Researcher: The target is a CsoR family transcriptional regulator from Atopobium: MTECPTCHIKHTPRSEQLVKDTTTRLNRAIGQLNGVKQMIEEGRYCGDVLVQLAAAQSAVKAVSRMLLEDHLQSCVVEEIQQGNTEVISEVVDLLKKFS

The starting minibinder is: GEEDYIRQFRIIMRILRQILELAAEKAKDEEEFKEDAEKVFELQYAVAELFKDDDEEIDEKIQEEYAKESVKMRKLFARLLKKIKKQ

Folding the sequences together gives this model.
């Protein structure tokens, strides 16, 4: 089975600043989740655990917003300029997974 | 902070307006543009949902901004539709 030549043309964001900003926020979220896991194992107060878990969720959502902005401005605009307006529906479907 | 959050929302809404303009440019006729525009309106709503949070103050702020951006989008749609009809 021959691989499609365009299967890897879909590029992730290439900005070094975007990569740095998103990975920094992800590292924060990872740290927060590790903290939550440890708090649960230690039997810490549920309210404190939930507050930190909410902070991790917020950090992850911030990353989602950053990646969406870049995707729209770069890939989606470019696809539409080439005549592929079906990409609009694809992004809508993608966003429904984050709701 | 919170101002950066709203600023990012406005930037994305501006990009969605650019997408509507491009859809109008690429549409073969009025019906195709209307179909693509409906997808853009749906995308605008989906973005607003991504920006909502459990924080009530943030949610209220996003709701307010979404209302303003919806007006801008609908006005743009009307202008583009008239332009297509003249072609």
């Amino acid at each position: 089975m021959t691989e499609c030549p365009t299967c890897h043309i879909k590029h992730t964001p290439r900005s070094e600043q975007l990569v740095k900003d998103t990975t920094t926020r992800l590292n924060r979220a990872i740290g927060q989740l590790n903290g939550v896991k440890q708090m649960i194992e230690e039997g810490r107060y549920c309210g404190d655990v939930l507050v930190q878990l909410a902070a991790a969720q917020s950090a992850v959502k911030a990353v989602s917003r950053m990646l969406l902005e870049d995707h729209l401005q770069s890939c989606v605009v470019e696809e539409i300029q080439q005549g592929n307006t079906e990409v609009i529906s694809e992004v809508v479907d993608l966003l429904k997974k984050f709701s | 902070g919170e101002e950066d959050y709203i600023r990012q929302f406005r930037i994305i809404m501006r990009i969605l307006r650019q997408i509507l303009e491009l859809a109008a440019e690429k549409a073969k006729d009025e019906e195709e543009f209307k179909e693509d525009a409906e997808k853009v309106f749906e995308l605008q709503y989906a973005v607003a949902e991504l920006f909502k949070d459990d924080d009530e103050e943030i949610d209220e702020k996003i709701q307010e901004e979404y209302a303003k951006e919806s007006v801008k989008m609908r006005k743009l749609f009307a202008r583009l539709l008239k332009k297509i009809k003249k072609q």

Modeller: All structures and binding changes here are computed, and none has been checked by measurement.

Researcher: Take V40M+L43W, in the binder's second helix. V40 rests on target I88, and L43 on target V91, V92 and L95.

Modeller: That is predicted to be very harmful. No reliable pose emerges, perhaps because the larger side chains crowd this hydrophobic patch.

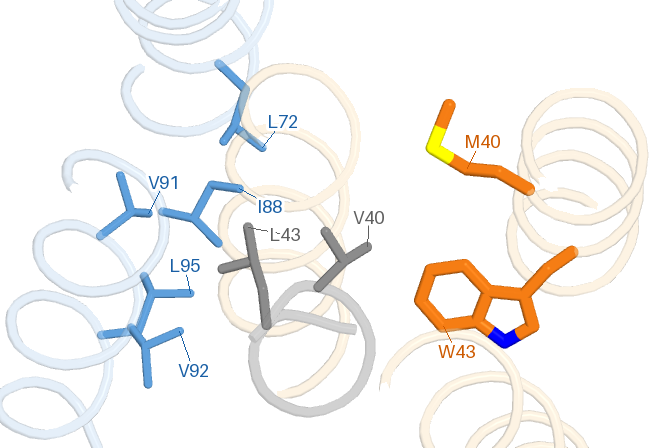
V40M+L43W laid onto the reference pose near target I88, V91, V92 and L95, with old side chains gray, new ones orange and target residues blue. In every panel, a dashed line is a polar contact in that particular model; the discussion ignores those that don't recur across predictions.

Researcher: What about F51K+K52L? F51 ends that helix against target R65, and the backbone of loop residue K52 hydrogen-bonds to target K61.

Modeller: By the model, this mutant is far less likely to bind, and its placement is uncertain. Lysine at 51 may be repelled by R65.

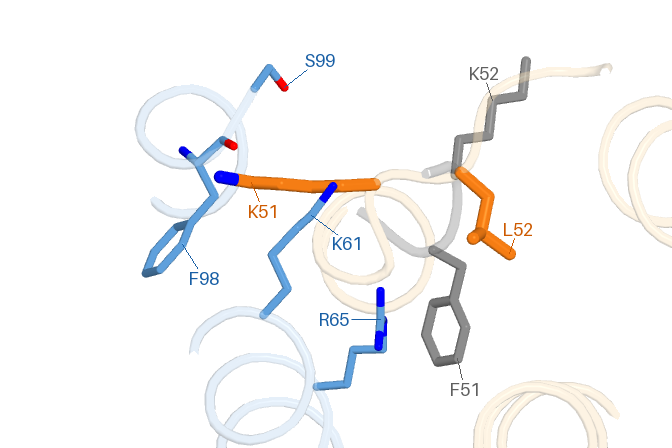
F51K+K52L laid onto the reference pose near target K61 and R65.

Researcher: And F51D+K52I+D53L? Besides those same two residues, it changes D53, which grazes target S58.

Modeller: It is predicted to be very harmful, with no dependable pose. Since either charge at 51 fares badly, losing the ring may matter more, though the loop changes too.

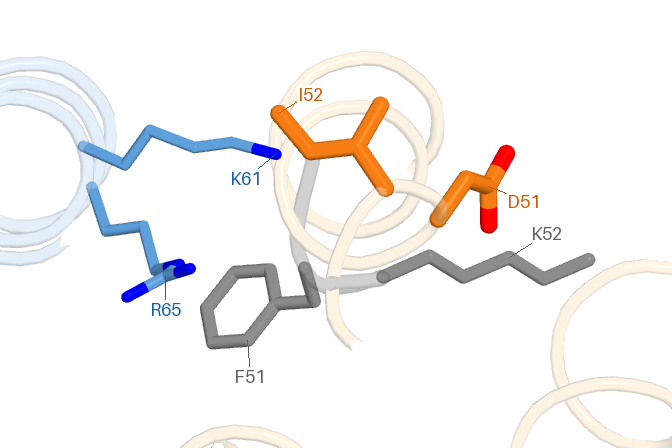
F51D and K52I laid onto the reference pose near target K61 and R65.

Researcher: Consider Q8L+I15N+A46S. In the first helix, Q8 touches target R65 and hydrogen-bonds to E69, while I15 lies on target L72 and Q73. A46 meets target L95.

Modeller: Binding becomes far less likely, by the model, which cannot place this mutant confidently. Making two nonpolar contacts polar could be responsible.

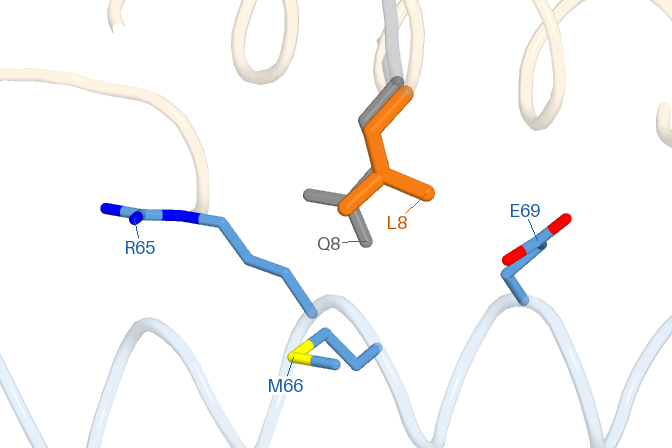
Q8L near target R65, M66 and E69.

Researcher: How does F51M+K52E fare, at the contacts with target R65 and K61?

Modeller: The pair is predicted to be harmful. M51 still leans on R65, but E52 only brushes K61 and R65. Methionine may be an imperfect substitute for a flat ring against arginine.

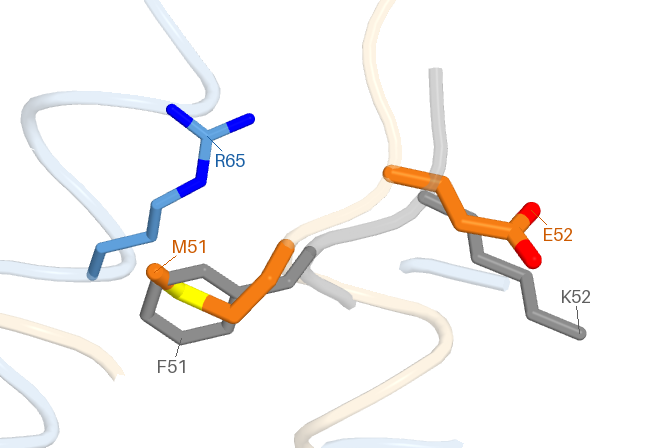
F51M+K52E beside target R65.

Researcher: What of Q8I+E38A? Q8 meets target R65 and E69, and E38 has no lasting target contact.

Modeller: This is predicted to do great harm, leaving no trustworthy pose. Isoleucine may suit those charged neighbours poorly, although E38A could also contribute.

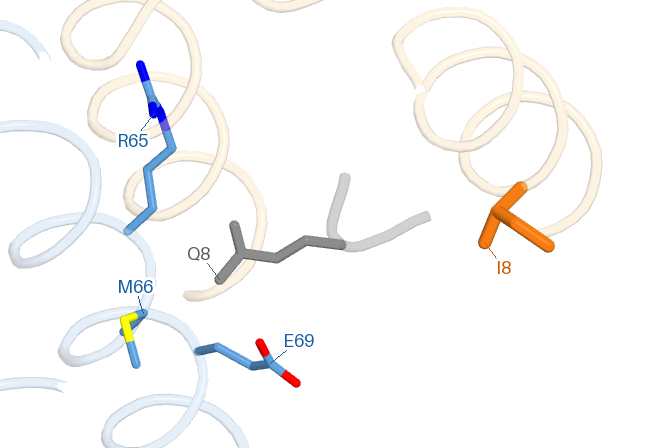
Q8I laid onto the reference pose near target R65, M66 and E69.

Researcher: Next is Y5P+A23I, in the first helix. Y5 lies against target R65 and hydrogen-bonds to it, while A23 hardly reaches target I80.

Modeller: This mutant is more likely to bind, by the model, and becomes the reference. P5 only grazes R65, but the backbone of binder L50 now hydrogen-bonds to it. Binder I23 and L43 take over target I88 from I19 and V40. That repacking may help, and proline is often tolerated near a helix's start.

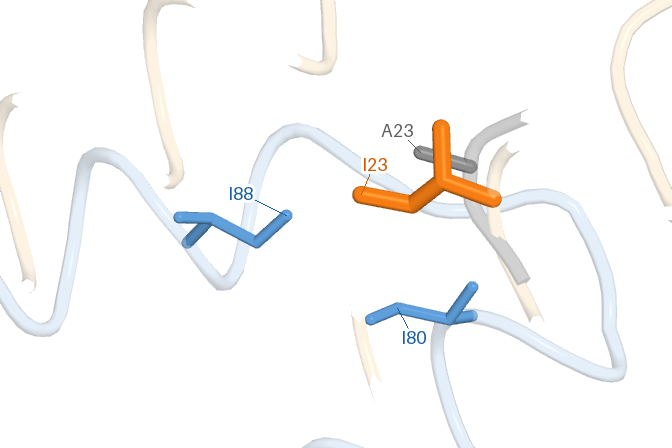
A23I near target I80 and I88.

Researcher: What about K39L+E42A+D53W? K39 hydrogen-bonds to target T85, forms a salt bridge with E86 and rests on I88. E42 touches target V92, and D53 skims target R65.

Modeller: Together they are predicted to be harmful. L39 contacts target I88 and S89, A42 keeps V92, and W53 reaches R65. That packing apparently cannot offset losing lysine's polar bonds and binder L50's backbone bond.

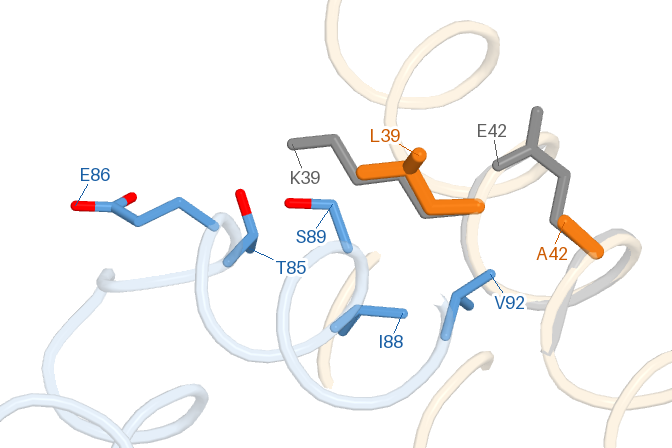
K39L and E42A near target T85, E86, I88, S89 and V92.

Researcher: And P5Q+K39F+L43K? P5 grazes target R65, K39 holds target T85, E86 and I88, and L43 covers target I88, V91 and V92.

Modeller: The model makes it less likely to bind. The pose shifts: Q5 meets R65, F39 moves to target V92, L95 and K96, and K43 barely contacts the target. A charge at 43 probably suits the hydrophobic patch poorly.

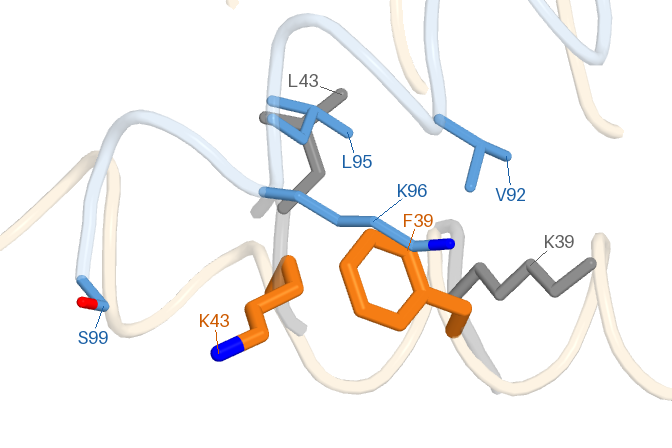
K39F and L43K near target V92, L95, K96 and S99, with the old binder laid onto the new pose.

Researcher: Take E49Y+F51V. E49 has no consistent target contact, and F51 lies on target R65.

Modeller: The predicted harm is large. Y49 reaches target S99 and V51 still touches R65, but binder L50's backbone bond disappears. Every mutant replacing F51 has suffered, suggesting that the ring matters, though it never changes alone.

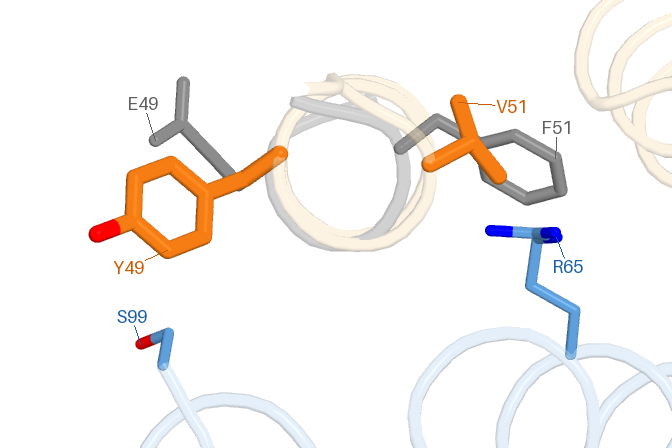
E49Y+F51V near target R65 and S99.

Researcher: What does K26R+L50F do? K26, late in the first helix, touches target Q81. L50 contacts target R65 and F98, and its backbone bonds to R65.

Modeller: It is predicted to be helpful and becomes the reference. R26 hydrogen-bonds to the backbone of target I80 and Q81. F50 spreads across target S64, R65, L68, L95 and F98, probably filling this largely hydrophobic hollow better than leucine. Either mutation could account for the gain.

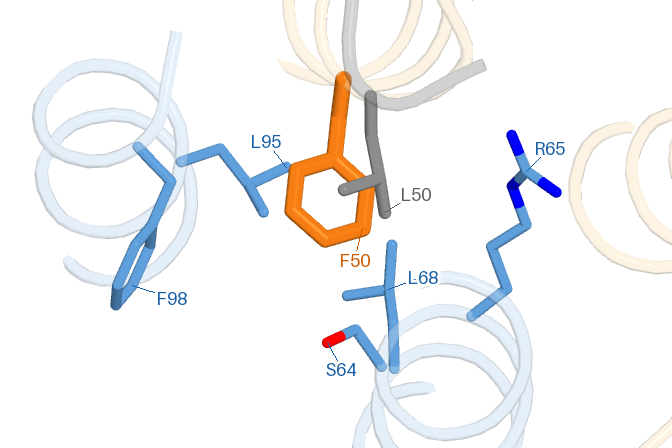
L50F among target S64, R65, L68, L95 and F98.

Researcher: Then I23W+E49Q+F50Y? I23 now just brushes target I80, T85 and I88, E49 brushes target S99, and F50 occupies the hollow.

Modeller: Binding is much less likely, by the model, despite new hydrogen bonds from W23 to target E79 and from Y50 to target S64 and K61. Binder I19 loses target I80, so the added bulk may disturb the packing, but the contacts give no clear explanation.

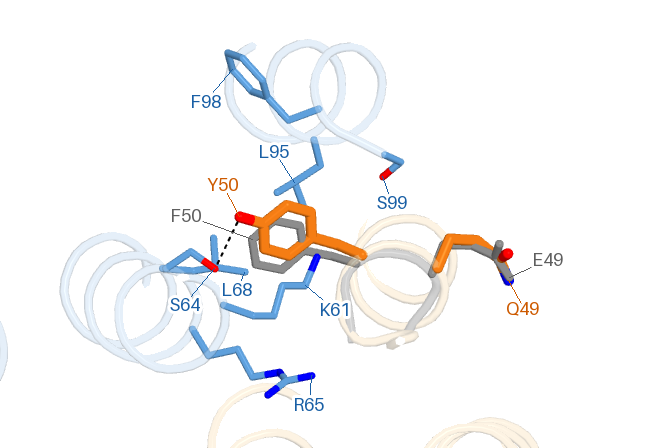
F50Y and E49Q near target S64, L68, L95, F98 and S99.

Researcher: Consider L16K+R26K+F50P. L16, in the first helix, rests on target L72, R26 binds the target backbone at I80 and Q81, and F50 sits in the hollow.

Modeller: The combination is predicted to be very harmful, and no convincing pose forms. Earlier references carry K26, so likelier causes are proline distorting the second helix or lysine facing L72.

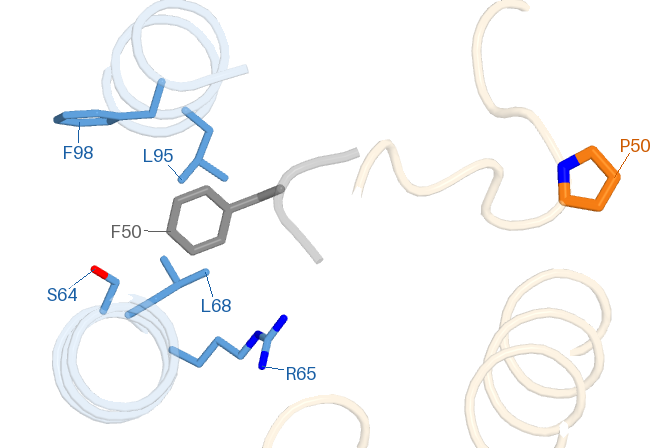
F50P laid onto the reference pose near target S64, L68, L95 and F98.

Researcher: What about R26Q+I58L? R26 makes those backbone bonds, and I58, in the third helix, has no regular target contact.

Modeller: That is predicted to be harmless but no improvement, so the reference stays. L58 grazes target R65. Q26 still bonds to the backbone of target I80 and Q81, suggesting that hydrogen-bond donation matters more here than charge.

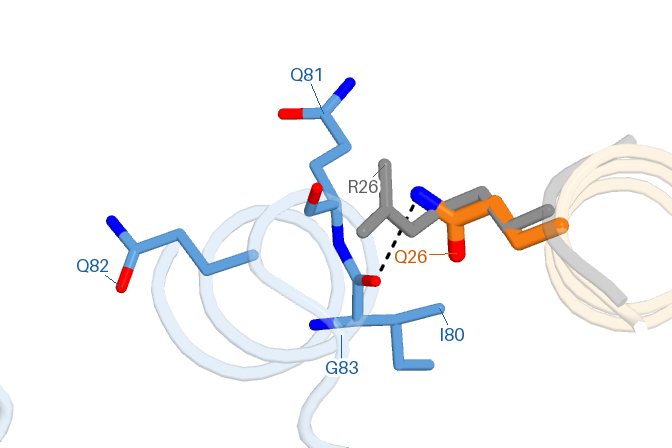
R26Q near target I80, Q81, Q82 and G83.

Researcher: And Q8T+I11R+A48M? Q8 touches target R65, I11 touches target E69, and A48, in the second helix, has no stable target contact.

Modeller: By the model, this mutant is more likely to bind, and it is the new reference. T8 stays on R65, R11 adds a salt bridge with E69, and M48 remains off the interface. Binder E3 switches its salt bridge from target R25 to R65. Better charge pairing is a plausible reason, though no mutation is isolated.

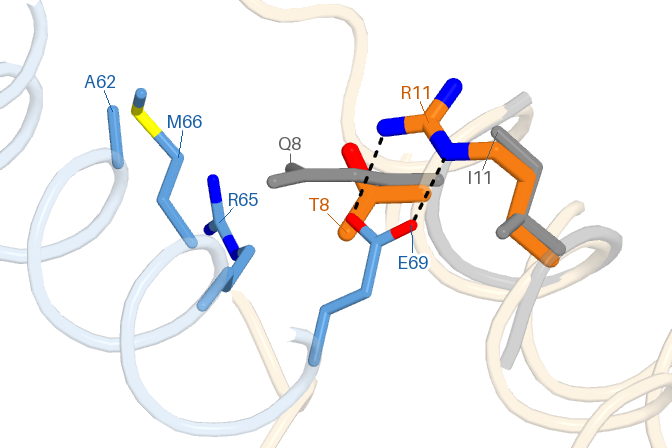
Q8T and I11R near target A62, R65, M66 and E69.

Researcher: How about L16Y+I19V+K39Y? L16 now barely meets target L72, I19 lies on target V77 and I80, and K39 bonds to target T85 and E86.

Modeller: It is predicted to be very harmful. Y16 adds little, V19 keeps only I80, and Y39 touches target I88 and S89 without lysine's bonds. Binder E3 also loses target R65. These losses probably add up.

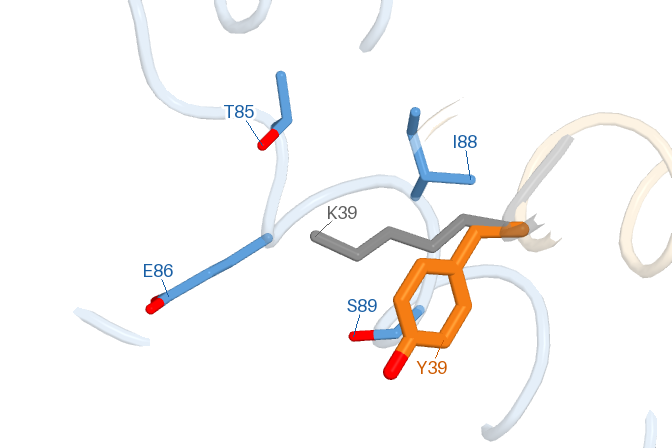
K39Y near target T85, E86, I88 and S89.

Researcher: What of I15K+V40M+F50W? I15 lies on target L72 and Q73, V40 skims target I88, and F50 fills the hollow.

Modeller: The model finds this one less likely to bind. K15 keeps both neighbours and M40 settles on I88, but W50 loses target F98, and salt bridges from binder E2 and E3 to target R28 and R65 break. Tryptophan may be too large, or lysine too polar beside L72.

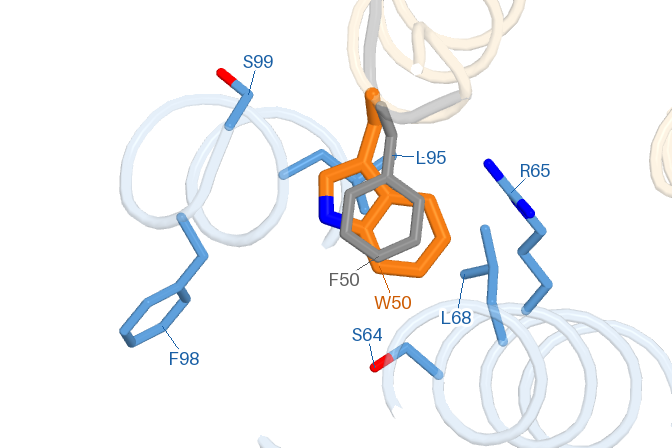
F50W near target S64, R65, L68, L95, F98 and S99.

Researcher: Which design comes out best overall?

Modeller: The one carrying Y5P+Q8T+I11R+A23I+K26R+A48M+L50F. By the model, it has a confident interface and is far more likely to bind than the start. Its sequence is: GEEDPIRTFRRIMRILRQILELIAERAKDEEEFKEDAEKVFELQYAVMEFFKDDDEEIDEKIQEEYAKESVKMRKLFARLLKKIKKQ

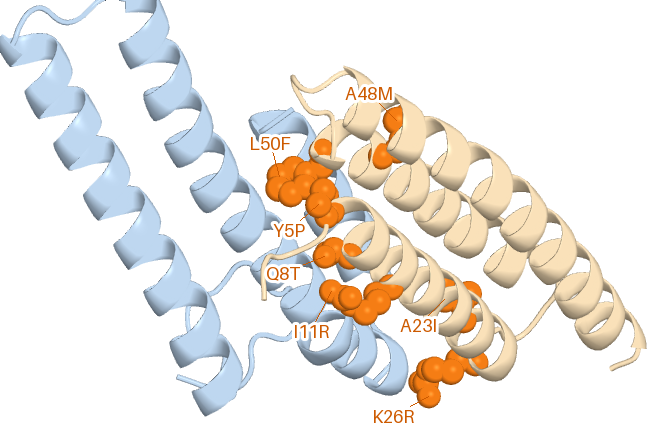
The final complex, with the target pale blue, the binder pale orange and side chains that differ from the start as orange spheres.

Researcher: What does this target want from a binder?

Modeller: The predictions favor a hydrophobic core. Binder I12, I15, I19 and L22 follow the target from L68 to Q81, and L43 and A46 cover target I88, V91, V92 and L95. Phenylalanine is preferred at binder 50, between target L68, L95 and F98, and at 51, against R65.

Around that core they favor polar partners: binder E2 and E3 for target R25, R28 and R65, R11 for target E69, a hydrogen-bond donor at 26 for the target backbone at I80 and Q81, and D36 and K39 for target T85, with K39 also pairing with E86.

They disfavor replacing binder F51 or K39, polar residues at 15, leucine or isoleucine at 8, lysine or tryptophan at 43, and tyrosine, tryptophan or proline at 50. Every mutant combines mutations, so each single-position preference remains an inference.